# Side-chain changes in a minibinder against an actinomycete protein

The target was a pyridoxamine 5'-phosphate oxidase N-terminal domain-containing protein from Actinomycetes: MEPAAFYHGGSRRLQEAFGTRELAGHLARKYVTDALEDDHVRWISGADAVFVATVSPDGQPDCSYKGGLPGFVRVVDQRTLEIPSYDGNGMYRTLGNAAASGRVGLLFLFPELPAKLRVNGTSTVSRDAGGHQGAEAVLRIRVEQVFENCPRYLHDPATGTHSAHCPRPEYTPPEPAWKQKPEYDTLLPR

The starting design was a helical minibinder of 87 residues: SFNDVVRDGIEERLKEFTDPEVKEIYKKAQDRLLAFFSRPPDSFDLEEVLAFIEKMRRFLKATYEWKANGGDEDDKEELFEKGNEVL

Computed backbone of the complex, before any changes:
Amino acid sequence: MEPAAFYHGGSRRLQEAFGTRELAGHLARKYVTDALEDDHVRWISGADAVFVATVSPDGQPDCSYKGGLPGFVRVVDQRTLEIPSYDGNGMYRTLGNAAASGRVGLLFLFPELPAKLRVNGTSTVSRDAGGHQGAEAVLRIRVEQVFENCPRYLHDPATGTHSAHCPRPEYTPPEPAWKQKPEYDTLLPR
Amino acid sequence: SFNDVVRDGIEERLKEFTDPEVKEIYKKAQDRLLAFFSRPPDSFDLEEVLAFIEKMRRFLKATYEWKANGGDEDDKEELFEKGNEVL
């Protein structure tokens, strides 16, 4: 993805201040897509959990955990996801925010993998369950940004094991292997 | 690709294992996981996915318990039992 389409002025100012503008541009071009790729579709189609970030019209953020059977997040096509909503507690904070703001962020945790996937986009809410038997509503996401989380601070969620890269007061963690690749020799800050 | 990022993360985790037998079965289990999810999404049967994920998560839990308990031989036996169920 072109860096101008992925980073806003707040991110750009910090990139300049920390000398990471060229690195950030490289990461956006190499790793950020505007649609799901085949490997994204395969992992999402087996996912049993997702975190859903929403924002109110007034800009107040919220984050909710959604669990289901593997594949409960339906891949309609490479730019469209659906998350069924079943009978809940009646608060409708996630659906209400998604409908009013039209903005959503997804974080897929794959407990089996040392990686996480972010999918951001626009959102609508439909009361037509479609193919989602028993759903009272469907959260529909138009995919705009797809990228992974930085693996440096990954935990193993299935085991609770902390990465050797996790910082702590008396410890300087080792440099991640991806920073040691030759393609980053001129991109990394000193 | 996302699978390339996954492979890089697996390589980092493999460096954390000092026992060569545990390292080998961990690598084999991760290769099996990647192969399982390399199939087209329309080939995923729900009961097959549930069974595989459960086996893989049990194996990963056994690797944590072995590591947390300082490489105990009983935990190592459990680790290999769960790893072979993935393979």

The site combined a hydrophobic patch (target W43, L113, A115 and P114) with acidic groups (target D39, D48, E112 and E148). Binder helices 1 and 2 met the patch, while helix 3 reached target P70 and E112. All structures and changes in binding came from computation, not experiment. Each trial was compared with the working design, the best up to that point. Residues belong to the binder unless assigned to the target.

## Trial 1: N3Q, V5R, K61A

In helix 1, N3 hydrogen-bonded to target D39 and W43, and V5 lay against target Y31 and E148. K61 in helix 3 had no lasting contact. The variant came out behind in the prediction. R5 gained a salt bridge to target E148, but the longer Q3 lost the bond to target W43, a possible cause of the decline.

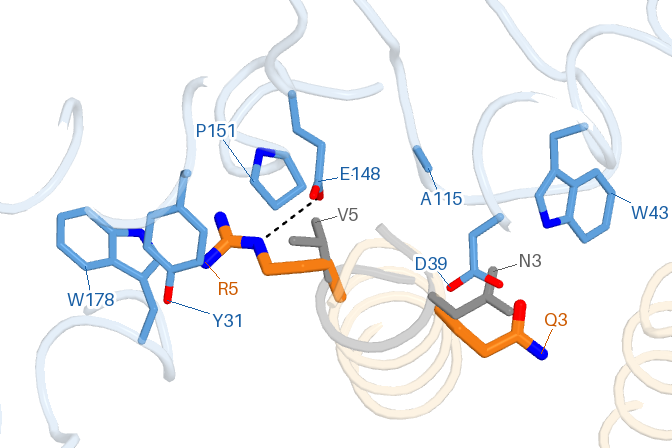
V5R and N3Q near target Y31, D39, W43 and E148, with old side chains gray, new ones orange and target residues blue. Dashes in these pictures mark polar contacts in a single prediction; the discussion ignores those that don't recur across predictions.

## Trial 2: F2L, V5A, E12R, L33I

F2 nestled among target H40, W43, L113 and A115, and L33 in helix 2 also met target W43. V5 touched target Y31 and E148, while E12 grazed target A177. Predicted affinity fell steeply. No reliable bound structure emerged, so any explanation is tentative, but leucine may have underfilled the space occupied by the phenyl ring.

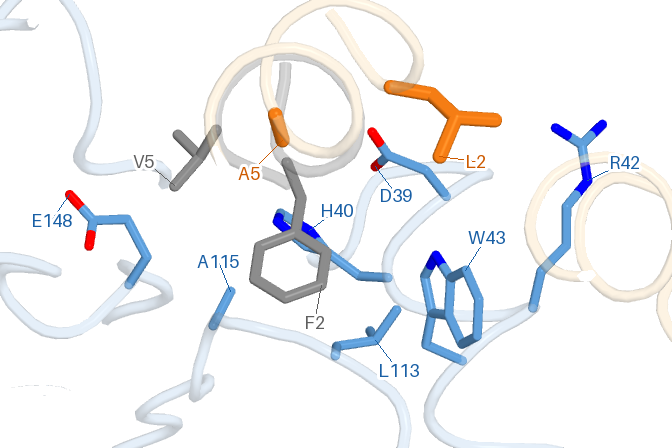
F2L and V5A overlaid on the earlier pose, beside target H40, W43, L113 and E148.

## Trial 3: S1R, L46V, I53K, M56Y

S1 brushed target D39. In helix 3, L46 rested on target L69 and P70, I53 skimmed target G46, P70 and E112, and M56 met target E112. This variant was predicted to bind more weakly. R1 and K53 formed salt bridges with target E37 and E112, respectively, but V46 made little contact, and R57 and L60 lost some packing. Those losses may have outweighed the new pairs.

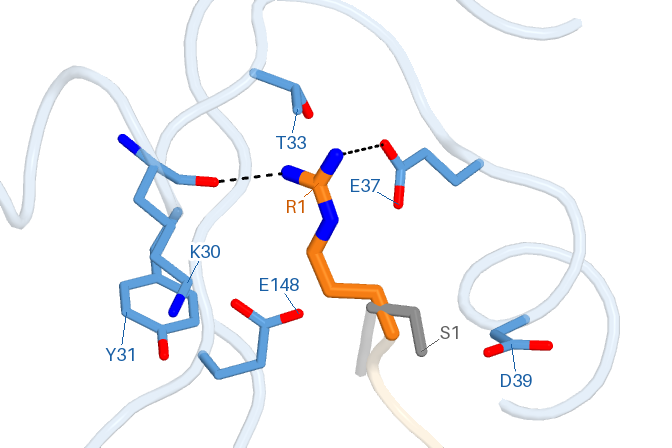
S1R beside target K30, E37 and D39.

## Trial 4: E12L, R13A, E16R, R57M

In helix 1, E12 grazed target A177, R13 leaned on target P114, and E16 had no regular partner. R57 in helix 3 formed salt bridges with target D48 and E112. The variant came out far behind in the prediction. Its placement was uncertain, though an uncharged methionine could not have preserved those bridges.

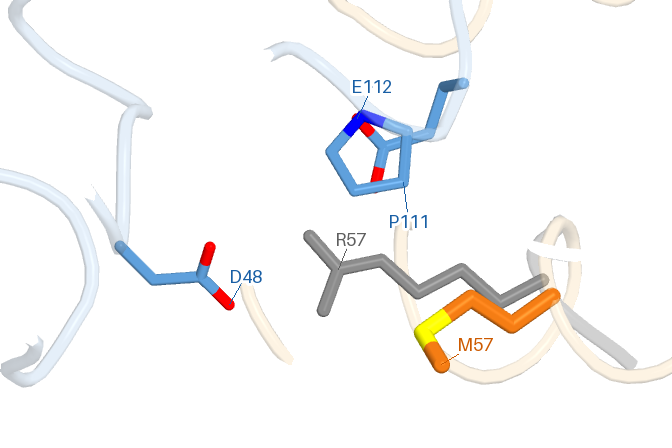
R57M superimposed on the earlier pose, near target D48, P111 and E112.

## Trial 5: R13K, I53K, Y64A

R13 lay on target P114, I53 only skimmed target G46, P70 and E112, and Y64 in helix 3 had no stable contact. Predicted affinity rose, and all three changes entered the working design. K53 bridged to target E112 and hydrogen-bonded to the target G46 backbone, A64 met target T159, and K13 made only light contact. Lysine plausibly suited this acidic spot, although it had not been enough in trial 3.

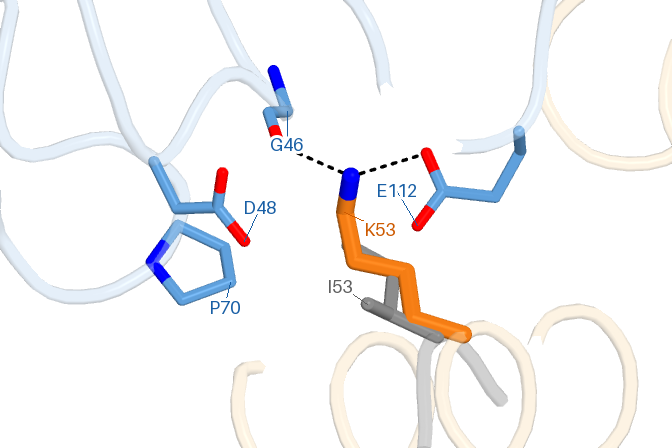
I53K among target G46, D48, P70 and E112.

## Trial 6: P41A, L46P

P41, in the loop after helix 2, touched target R42 and S45, and L46 covered target L69 and P70. The variant was predicted to bind more tightly, and both changes were kept. Each new residue made less contact, but R39 gained a backbone hydrogen bond to target R42, and F44 now lay against that arginine. Removing one proline and adding another may have let the loop settle differently.

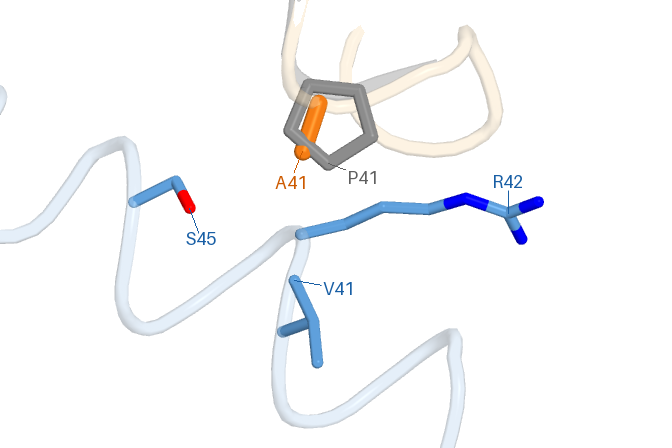
P41A next to target V41, R42 and S45.

## Trial 7: V5M, A41K, F44Y

V5 touched target Y31 and E148, A41 met target R42, and F44 lay on target R42 and S45. Predicted affinity was essentially unchanged, so the working design stood. K41 and Y44 hydrogen-bonded to the target backbone at V75 and R42, respectively. However, M5 lost target Y31 and R39 lost its backbone bond, so gains and losses perhaps cancelled.

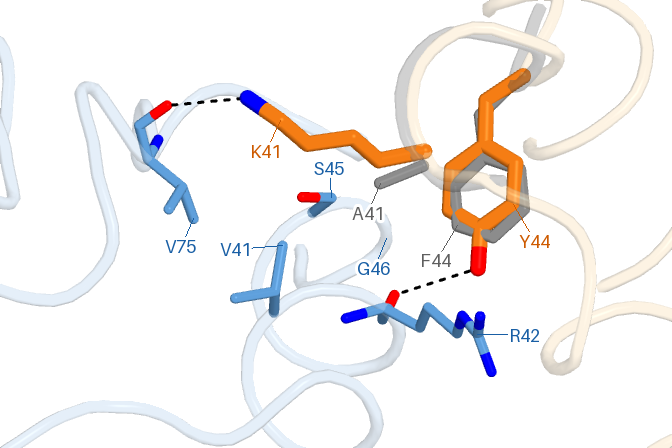
F44Y and A41K with target V41, R42, S45 and V75.

## Trial 8: G9R, F44L

G9 in helix 1 scarcely reached target P114, while F44 spanned target R42 and S45. The pair came out behind in the prediction. R9 gained packing and a salt bridge to target E148, but L44 no longer reached target S45. The loop may have needed the broad aromatic ring that tyrosine had preserved.

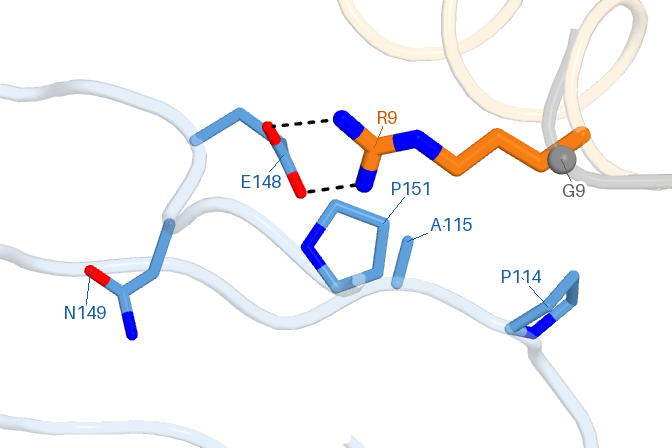
G9R near target P114, E148 and P151.

## Trial 9: E12H, A41I, V49R, A64L

E12 lightly touched target H165 and E175 through A177. A41, V49 and A64 sat against target R42, P70 and T159, respectively. The variant was predicted to bind much more weakly. With no trustworthy complex to inspect, crowding by the larger side chains remained only a conjecture.

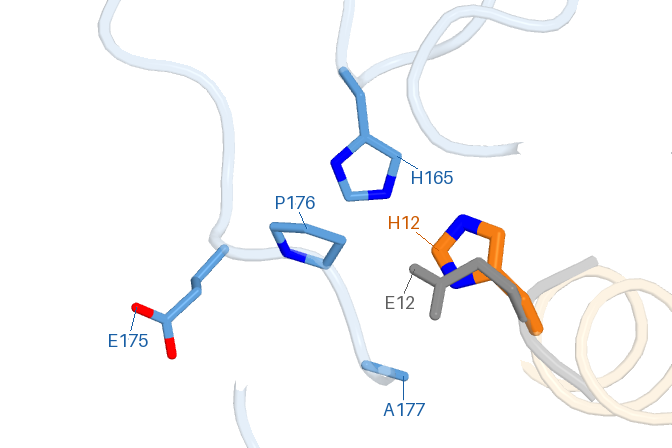
E12H with target H165, E175, P176 and A177.

## Trial 10: E12G, S38D

E12 had only glancing contacts around target A177, and S38 in helix 2 brushed target R42. The variant came out level in the prediction and was not adopted. G12 made no lasting contact, while D38 formed a salt bridge with target R42. That pair may have added little, or been offset by glycine's tendency to loosen helices.

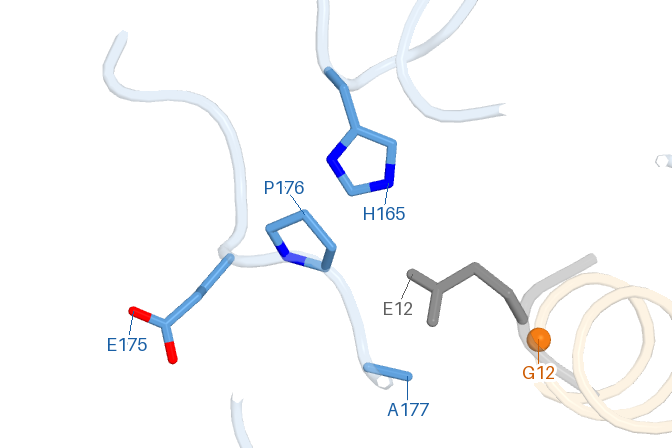
E12G near target H165, E175, P176 and A177.

## Trial 11: F2K, N3M, K53E, R57K

F2 occupied the hydrophobic patch, N3 bonded to target D39 and W43, and K53 and R57 both paired with target E112. Predicted affinity fell sharply. No dependable binding geometry was found. A charge in the hydrophobic patch and a glutamate facing target E112 were both plausible liabilities, but neither was tested alone.

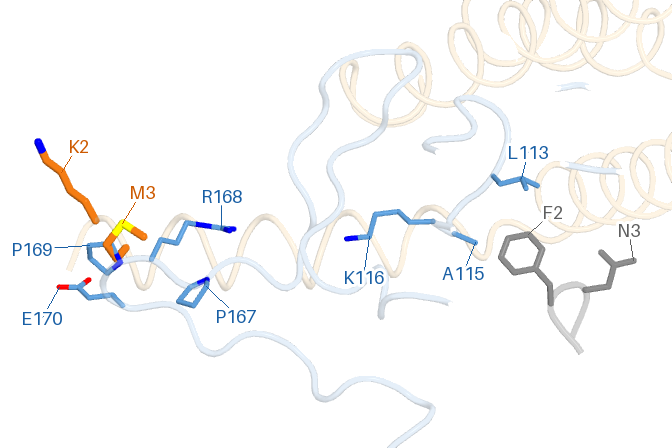
F2K and N3M laid over the earlier pose, with target L113, A115, K116 and P167 through E170.

## Trial 12: V5R, V6L, G9R, E54Q

Along helix 1, V5 touched target Y31 and E148, V6 met target L113, and G9 grazed target P114. E54 in helix 3 had no consistent partner. The variant came out ahead in the prediction and became the working design.

Both arginines formed salt bridges with target E148, and R9 also bonded to the target P114 backbone. L6 reached target W43 as well as L113, while Q54 stayed free and F2 lost some contacts. Each arginine had appeared in a losing variant, so the gain may have depended on their combination, on the larger leucine, or on retaining N3 and F44.

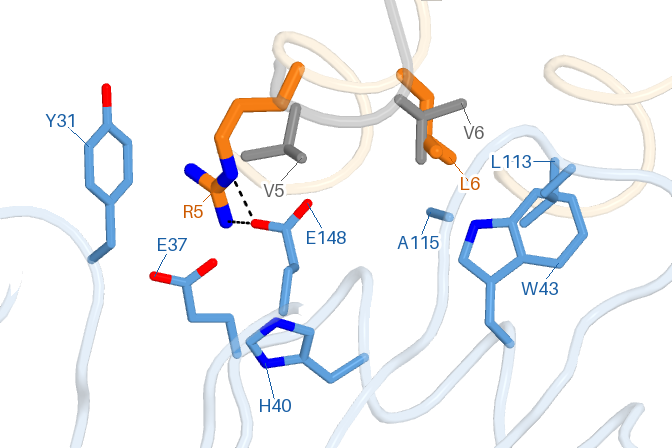
V5R and V6L beside target Y31, W43, L113 and E148.

## Trial 13: P46L, L50V, R57S

P46 brushed target P70, L50 rested on it, and R57 bridged target D48 and E112. This variant was predicted to bind far more weakly. L46 regained target L69 and V50 still met target P70, but S57 had no stable contact. Losing the arginine's salt bridges was the likeliest cause.

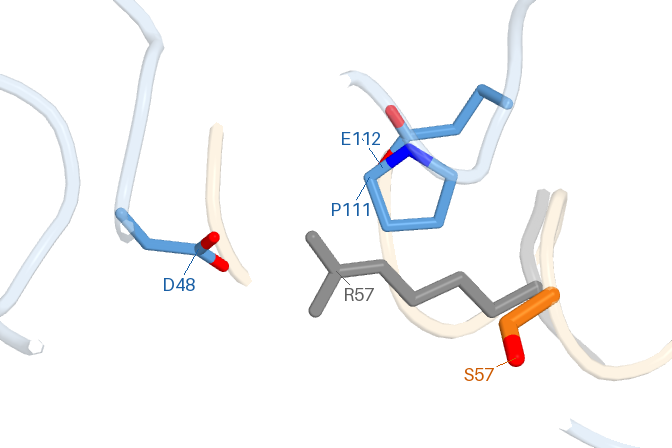
R57S opposite target D48, P111 and E112.

## Trial 14: R9Y, S38N, R39E

R9 bonded to target P114 and E148, S38 grazed target R42, and R39 made a backbone hydrogen bond to that arginine. Predicted affinity fell substantially. Y9 lay against target P114 and P151 without either polar bond. N38 and E39 only brushed target R42, and A41 and F44 lost their packing on it. Weakening in both helix 1 and the loop probably contributed.

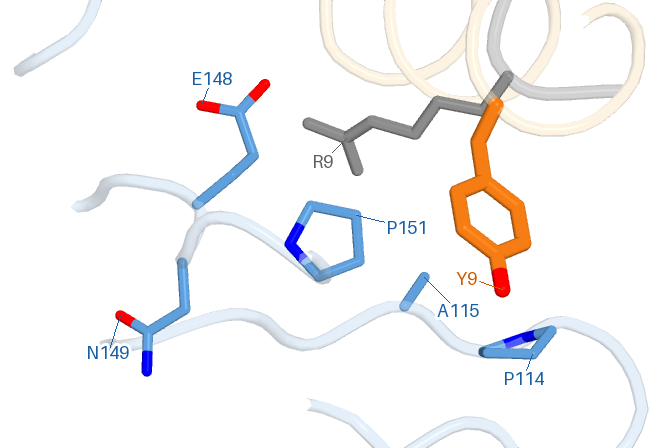
R9Y near target P114, E148 and P151.

## Trial 15: E12V, K53F

E12 rested on target A177, while K53 bonded to target G46 and E112. The variant came out well behind in the prediction. V12 lost its contact, and F53 touched target E112 without a salt bridge or hydrogen bond. Since glycine at position 12 had been tolerated in trial 10, losing the lysine seemed the likelier cause.

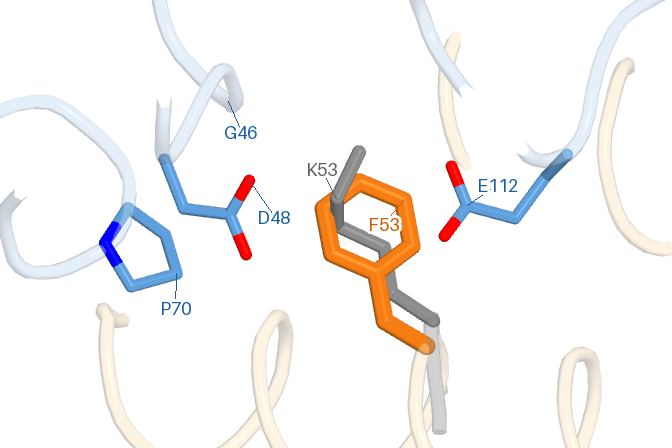
K53F among target G46, D48, P70 and E112.

## What the target wants from a binder

The best design came from trial 12 and included the changes from trials 5 and 6. Its modelled interface was confident, and it was predicted to bind far more tightly than the start.

Its sequence was: SFNDRLRDRIEEKLKEFTDPEVKEIYKKAQDRLLAFFSRPADSFDPEEVLAFKQKMRRFLKATAEWKANGGDEDDKEELFEKGNEVL

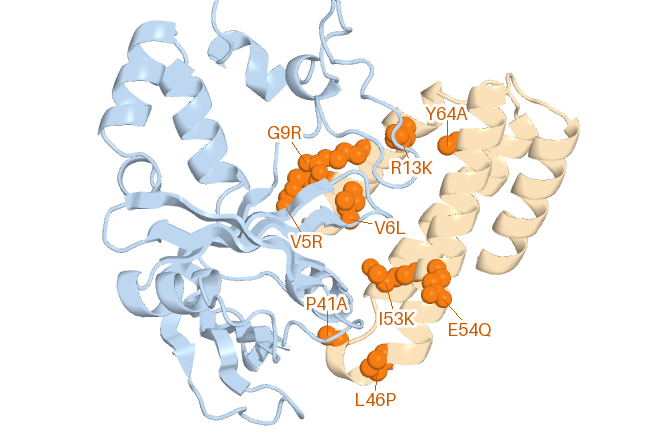
The final complex, with the target pale blue, the binder pale orange and side chains that differ from the start as orange spheres.

Because changes came in groups, the roles of single positions remain inferences. The predictions favored hydrophobic side chains around target W43 and L113, supplied by F2, L6, L33, L34 and F37, with N3 providing hydrogen bonds alongside. They also favored long, positive side chains at the acidic edges: R5 and R9 at target E148, K53 at target E112, and R57 between target D48 and E112. Near target R42 and S45, the preferred loop combined A41 and P46 with an aromatic residue at position 44, while V49 and L50 covered target P70.

The predictions argued against replacing F2 with a smaller or charged residue, shrinking F44, or removing the positive charge at positions 9, 53 or 57. An added salt bridge did not reliably raise predicted affinity, particularly when packing or hydrogen bonds were lost elsewhere.